The target was the ribosomal silencing factor RsfS from Coriobacteriia.

Target sequence: MAVTSLELAKTAAIAADQKKAEDILVLDLTGLSDVCDYFVICTGGNARLADAIVDEVREKVTANCGVRPISTEGRDGLNWILIDYGSVVVHVFQPEVRSYYRLERLWADAPRIELDIEGAMTSEIPCADLPEDALAPAFELSEDDLVDNLPESVDPTE

Starting minibinder sequence: SEEDEELVAALSEEDRETLRKAAEGLSVFINFLERKGASEEEIEEVIEEGLERMREWMKKVLRAQ

Predicted starting complex, target first:
Amino acid sequence: MAVTSLELAKTAAIAADQKKAEDILVLDLTGLSDVCDYFVICTGGNARLADAIVDEVREKVTANCGVRPISTEGRDGLNWILIDYGSVVVHVFQPEVRSYYRLERLWADAPRIELDIEGAMTSEIPCADLPEDALAPAFELSEDDLVDNLPESVDPTE
Amino acid sequence: SEEDEELVAALSEEDRETLRKAAEGLSVFINFLERKGASEEEIEEVIEEGLERMREWMKKVLRAQ
Repeated sequence: MAVTSLELAKTAAIAADQKKAEDILVLDLTGLSDVCDYFVICTGGNARLADAIVDEVREKVTANCGVRPISTEGRDGLNWILIDYGSVVVHVFQPEVRSYYRLERLWADAPRIELDIEGAMTSEIPCADLPEDALAPAFELSEDDLVDNLPESVDPTE
Repeated sequence: SEEDEELVAALSEEDRETLRKAAEGLSVFINFLERKGASEEEIEEVIEEGLERMREWMKKVLRAQ
């Protein structure tokens, strides 16, 4: 019954690995964030695999830790799914979205928990902004104006 | 900005849909942070990083056209 947050995070990572998740990472946020203690971050190669990873994580955390999620978010889109266990949050990304946000960079100073699994992240996710055929960036951007054509973002009036 | 509007306007409809889906993902994460009681500063940092990533992606896609 008294499973630690670290044990829960490792159970989730192992479950993800069993469903062939890639680039699996556990961030230790204790002392760095009041939101939770650990992030588990992984990649599912397509929407069906990402959904299967979510199901396996939930099944194994229930079976081994006796814990069910407070919420599961993002399943409609299946490109970034968030499973909230309170002190542990599991992120399942599709590959482009994983490299696009690079969520682990927001907590680059957080310790990474060693994982003895095949899918463990061994190198940084490459930034996909270096195509050899596109050499000349033409733009400057303002952070406040990016969202004008995005229905999902909050956009203050000009 | 006018520059951001120009970037979005230059995207194909397929790329605009990709951007819309990325914005949906960011919104889900921001809503999660709000429910968990994240500070306004923490939420603002996430928004700024997410917008920067969207901007970088748009520049990459447009260079490849």

All structures and binding effects described here came from computation, and none was measured.

## Trial 1: S1D/E24D/F32Q

The predicted verdict on S1D/E24D/F32Q was reduced binding relative to the starting design. The substitutions added an acid at the binder's N-terminus and, in helix 2, shortened another acid and replaced an aromatic ring with an amide. Neither design could be placed reliably on the target, so contacts offered no explanation. The starting design remained the current lead.

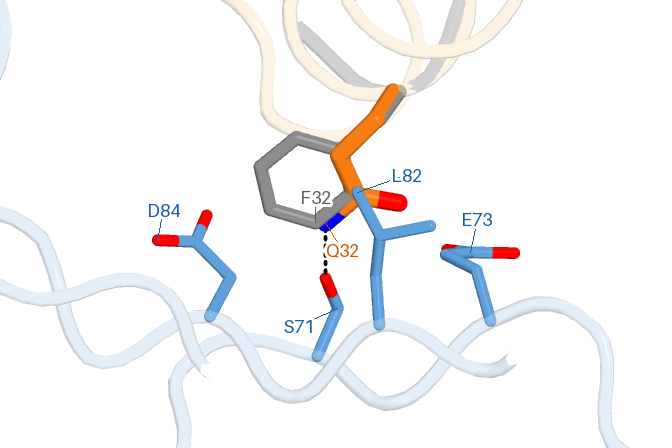
F32Q near target S71, E73, L82 and D84, with the old side chain in gray, the new one in orange and target residues in blue. Only one of the repeated predictions is pictured each time, with dashes for its possible hydrogen bonds; the text counts only contacts that most of the models share.

## Trial 2: K60R

The K60R mutant was expected to bind about as well as the current lead. This helix 3 substitution kept the positive charge while exchanging an amine for a guanidinium group. The binding mode stayed uncertain, and the substitution was set aside.

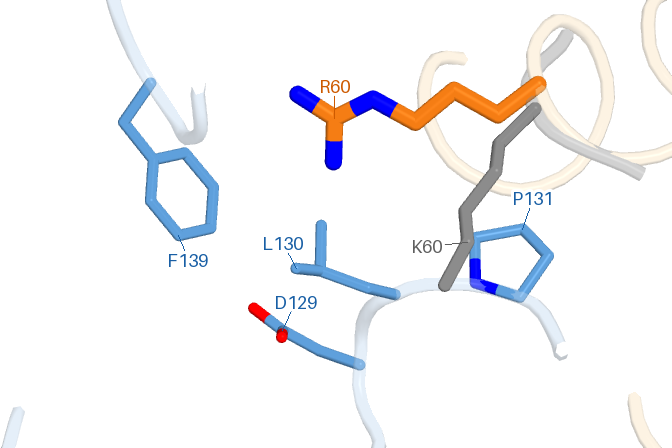
K60R with target D129, L130, P131 and F139.

## Trial 3: E42Y/R53I/R63Y

Incorporating E42Y/R53I/R63Y left predicted affinity essentially unaltered. Three charged residues in helix 3 became aromatic or aliphatic, but the added hydrophobic surface produced no dependable placement on the target. None was kept.

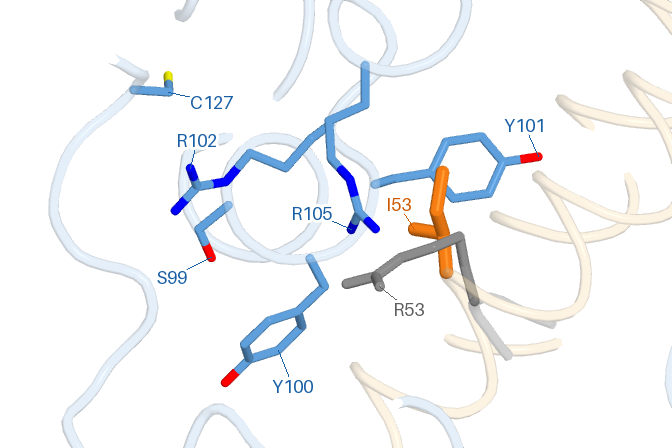
R53I with target S99, Y100, Y101, R102, R105 and C127.

## Trial 4: S1K/F29K/A38V

By the model's reckoning, the S1K/F29K/A38V variant was a weaker binder than the current lead. It carried lysines at the N-terminus and in place of a helix 2 phenylalanine, plus a valine in the loop after that helix. Losing the aromatic ring may have mattered, but with three changes and no reliable complex, the cause stayed open. All three were dropped.

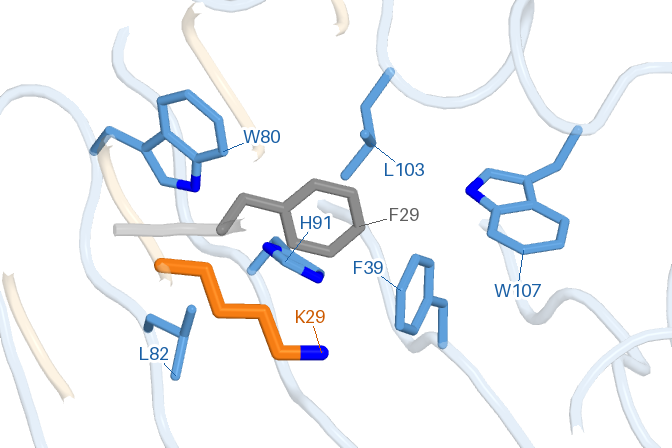
F29K with target F39, W80, L82, H91, L103 and W107.

## Trial 5: R53Q

The R53Q variant was predicted to bind far more strongly than the current lead. A well-defined complex now appeared, in which Q53 on helix 3 lay against the target's Y101, R102 and R105 and hydrogen-bonded to the backbone of target R102.

The original arginine may have been repelled by those two target arginines, whereas glutamine is neutral and can still form hydrogen bonds. Isoleucine had also removed the charge in trial 3 without a gain, which suggested that the amide mattered, although two other substitutions clouded that comparison. R53Q became the current lead.

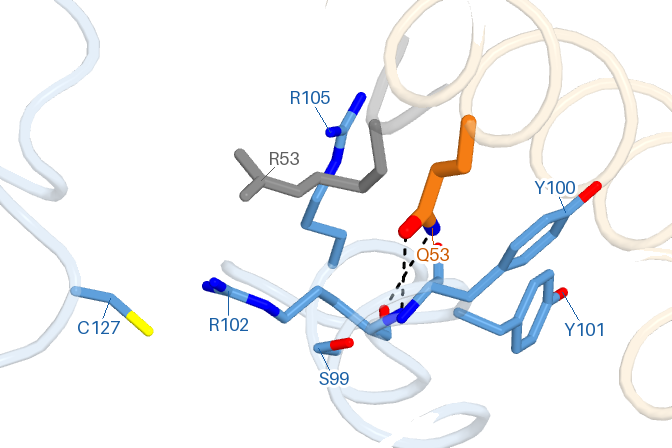
R53Q with target S99, Y100, Y101, R102, R105 and C127.

## Trial 6: R16L

For R16L, the computed verdict was roughly unchanged binding. Neither arginine nor leucine at this helix 2 position made lasting contact with the target, which probably explained the indifference. Elsewhere, binder E49 stopped packing against target R105, at no evident cost. The substitution was not retained.

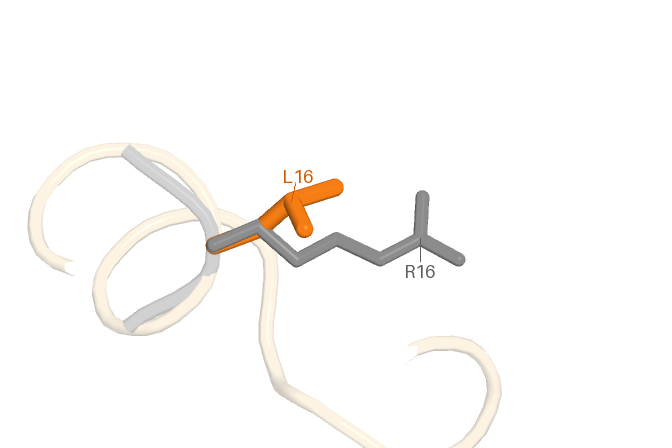
R16L, with no target residue near enough to be drawn.

## Trial 7: G50A

The G50A mutant was expected to bind less avidly than the current lead. G50 in helix 3 had only grazed target Y101, while the added methyl group pressed against it and the binder shifted. Binder A22 gained packing and a backbone hydrogen bond with that tyrosine, but binder E49 lost its packing on target R105.

Glycine may have left just the room that the tyrosine needed, so that filling the space displaced the binder. G50 was kept.

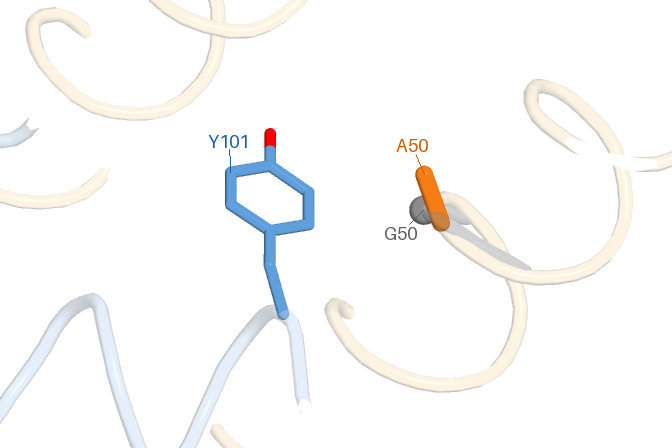
G50A beside target Y101.

## Trial 8: F29W/E49Y/W57F

Incorporating F29W/E49Y/W57F sharply reduced predicted affinity. In the current lead, F29 on helix 2 sat among the target's F39, W80, L82, H91 and L103. On helix 3, E49 lay against target R105 and L106 and formed a salt bridge with the arginine, while W57 rested on target Y100.

The variant no longer had a well-defined binding mode. Tryptophan may have crowded the hydrophobic site, tyrosine could not preserve the salt bridge, and phenylalanine offered less surface at position 57. These effects could not be separated, and all three substitutions were discarded.

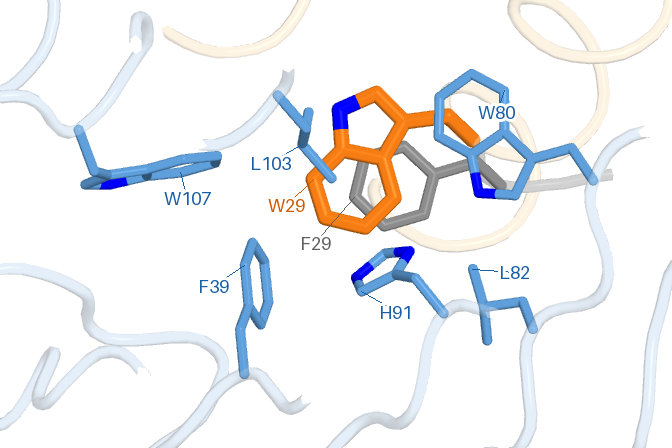
F29W with target F39, W80, L82, H91, L103 and W107.

## Trial 9: G37L

The model rated the G37L variant a weaker binder than the current lead. G37, in the loop between helices 2 and 3, had brushed target V35, but leucine found no steady partner. The binder moved, gaining hydrogen bonds to target Y101 while losing packing between its L19 and target Y100, and between its E49 and Q53 and target R105.

Glycine can adopt backbone angles that are costly for leucine, so the turn may have been strained. G37L was not carried forward.

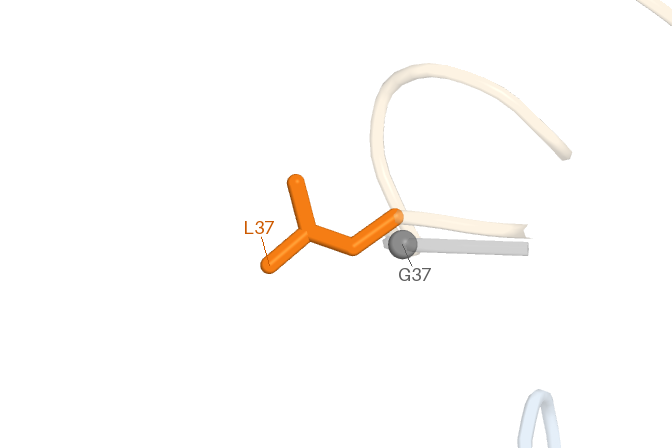
G37L, with no target residue within drawing range.

## Trial 10: A22G

In the predictions, the A22G variant bound more strongly than the current lead. A22 in helix 2 had packed against target V97 and Y100, whereas glycine made only glancing contact with them. As the binder repositioned, its T18 came to rest on target Y100, and its L19 traded packing on that tyrosine for a backbone hydrogen bond.

Removing the methyl group may have let the helix settle more comfortably around the ring. A22G joined the current lead.

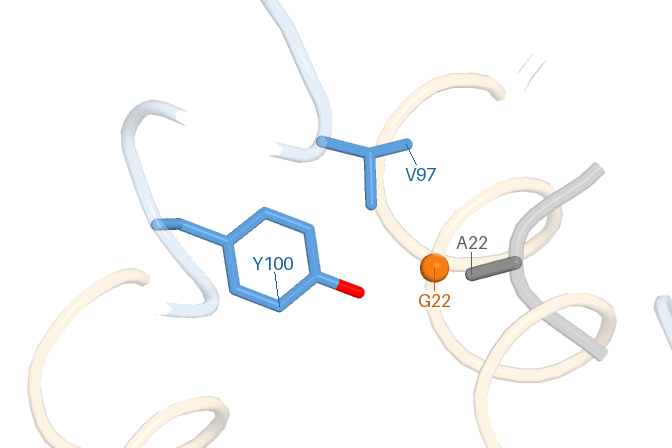
A22G with target V97 and Y100.

## Trial 11: M54P

The predicted verdict on M54P was greatly improved binding. Both methionine and proline at this helix 3 position packed against target Y100, but the binder sat differently. Its L26 now met target W80, its V28 reached target E73, and its L19 returned to packing on target Y100. The T18 contact and L19 hydrogen bond from trial 10 were lost, as was packing between binder E49 and target R105.

Proline usually disrupts a helix. Here its compact ring, or a local bend, may have allowed helix 2 to lie better against the target's strands. M54P was adopted.

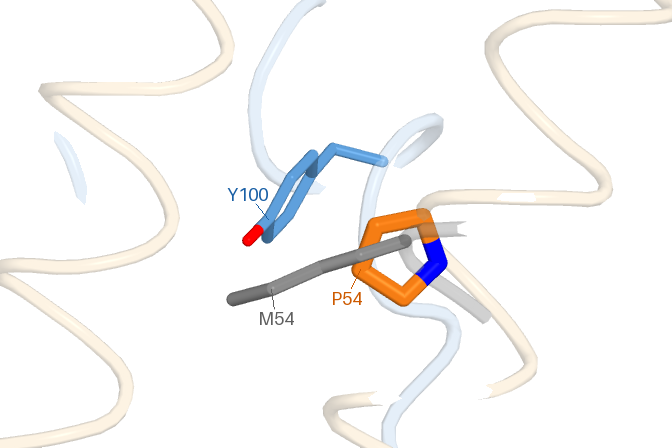
M54P beside target Y100.

## Trial 12: T18V

The T18V mutant was expected to bind much as the current lead did. Threonine and valine are similar in shape, and each packed against target E96 from helix 2, despite a shift in the binder's position. The hydroxyl group apparently contributed little. T18 stayed.

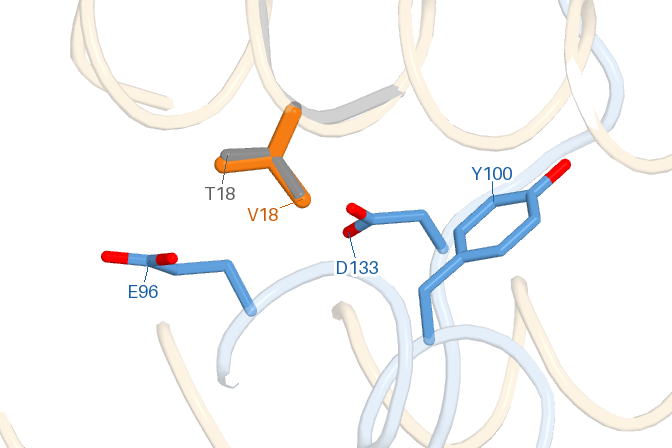
T18V with target E96, Y100 and D133.

## Trial 13: V28R/E45R/K60R

Incorporating V28R/E45R/K60R raised predicted affinity. On helix 2, V28 had packed only against target E73, while R28 also reached target G74 and L82 and formed a salt bridge with target D76. On helix 3, E45 had scarcely met target L106 and K60 had lacked a steady partner. R45 and R60 hydrogen-bonded to the backbones of target L106 and S99, respectively. The binder also shifted, bringing its E42 against target W107.

Arginine's reach and hydrogen-bond donors plausibly suited these acidic and backbone groups, but no single substitution could be credited. K60R alone had been neutral in trial 2, before there was a defined complex. All three entered the current lead.

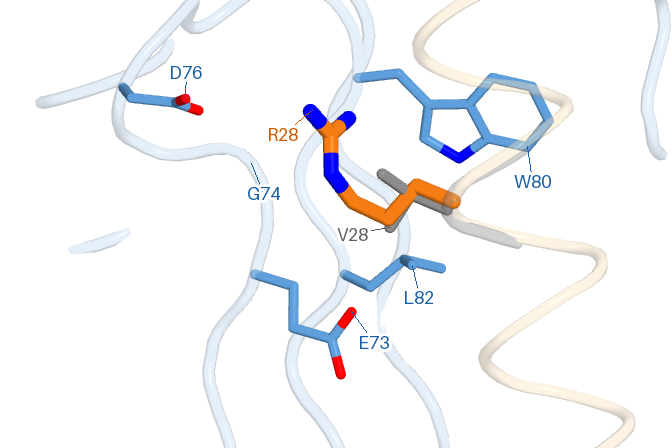
V28R with target E73, G74, D76, W80 and L82.

## Trial 14: E42V

By the model's estimate, the E42V variant was about as good a binder as the current lead. E42 in helix 3 had packed against target S33 and W107 and hydrogen-bonded to target S33 and the backbone of target D34, but it also sat near the negative charge of that aspartate. Valine made only faint contact with target W107.

As the binder moved, its S39 lost hydrogen bonds to target D34 and its L33 gained packing on target V35. Relief of repulsion and the new packing may have offset the lost bonds. E42 was retained.

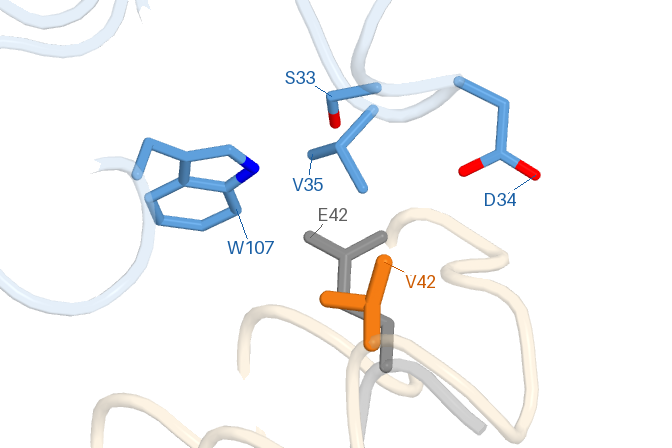
E42V with target S33, D34, V35 and W107.

## Trial 15: K21P

The K21P variant was computed to bind far less strongly than the current lead. Proline still packed against target N79, as lysine had, but the binder shifted. Its T18 left target E96, and its E49 lost both packing on target Y101 and the salt bridge with target R105. Binder F29 gained contact with target W107.

Proline lacks the backbone NH that a helix relies on, and it probably distorted helix 2 in a way that, unlike the change at position 54, spoiled the fit. K21P was rejected.

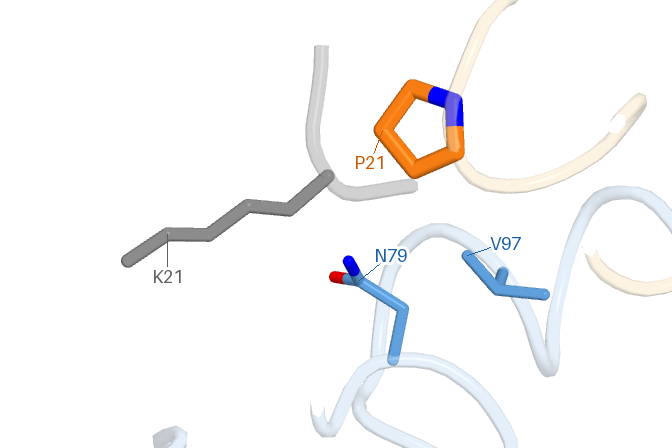
K21P with target N79 and V97.

## Trial 16: L26A

For L26A, the predicted verdict was reduced binding. L26 in helix 2 had spanned target W80 and Y101, while alanine reached only the tyrosine. The binder moved, bringing its F29 and V46 against target W107, but its E42 lost packing on target S33 and W107, and its V46 lost a backbone hydrogen bond to target Y101.

Leucine's bulk was probably needed to fill the space between the two aromatic residues. L26A was not kept.

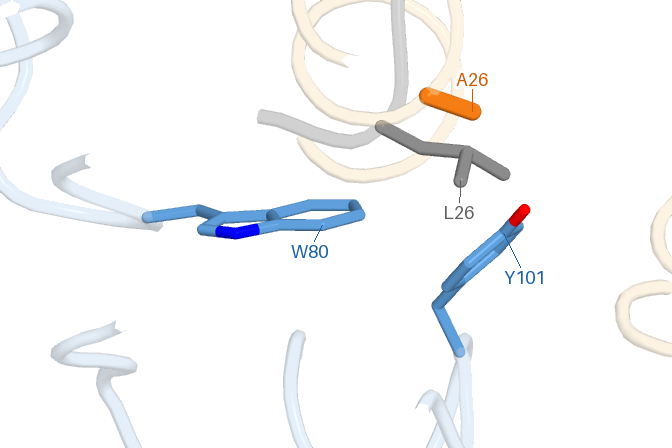
L26A with target W80 and Y101.

## Final design

The best design overall was the lead from trial 13, A22G/V28R/E45R/R53Q/M54P/K60R. It was predicted to bind far better than the starting design, through a confidently modelled interface.

Final sequence: SEEDEELVAALSEEDRETLRKGAEGLSRFINFLERKGASEEEIERVIEEGLEQPREWMKRVLRAQ

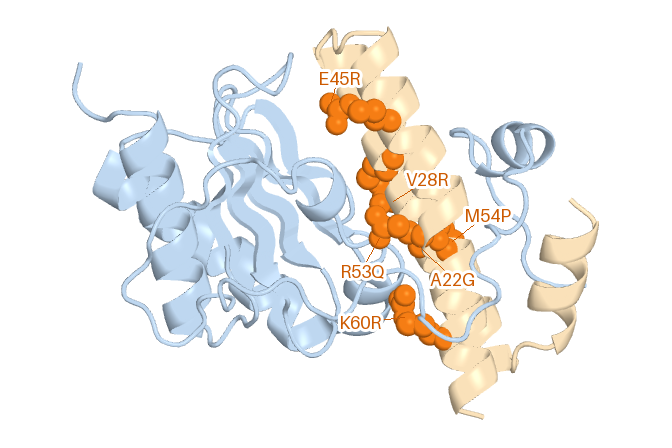
The final complex, with the target in pale blue, the binder in pale orange and side chains that differ from the start as orange spheres.

## What the target favored

The predictions favored a hydrophobic face on binder helix 2. L26 lay against target W80 and Y101, F29 against target F39, W80, H91 and L103, and F32 against target L82, D84 and V89. Only the leucine was tested alone.

Near target Y100 and Y101, they favored glycine at binder positions 22 and 50 and proline at 54, with binder L19 and W57 packing on the first tyrosine. Neutral, polar glutamine at binder position 53, beside target R102 and R105, gave one of the largest modelled gains.

Complementary charges surrounded these contacts. Binder R28, R35, K36, R55 and R63 paired with target D76, E73, D84, D145 and D133, respectively, while binder E49, E52 and E56 paired with target R105. Binder R45 and R60 reached the target's backbone. Most of these pairings were not tested individually.

Binder positions 16, 18 and 42 tolerated the single substitutions tried. The predictions argued against arginine at 53, proline at 21, shortening L26, enlarging G37 or G50, and changing F29, E49 and W57 together. They favored leaving room for the target's tyrosines over simply adding contact.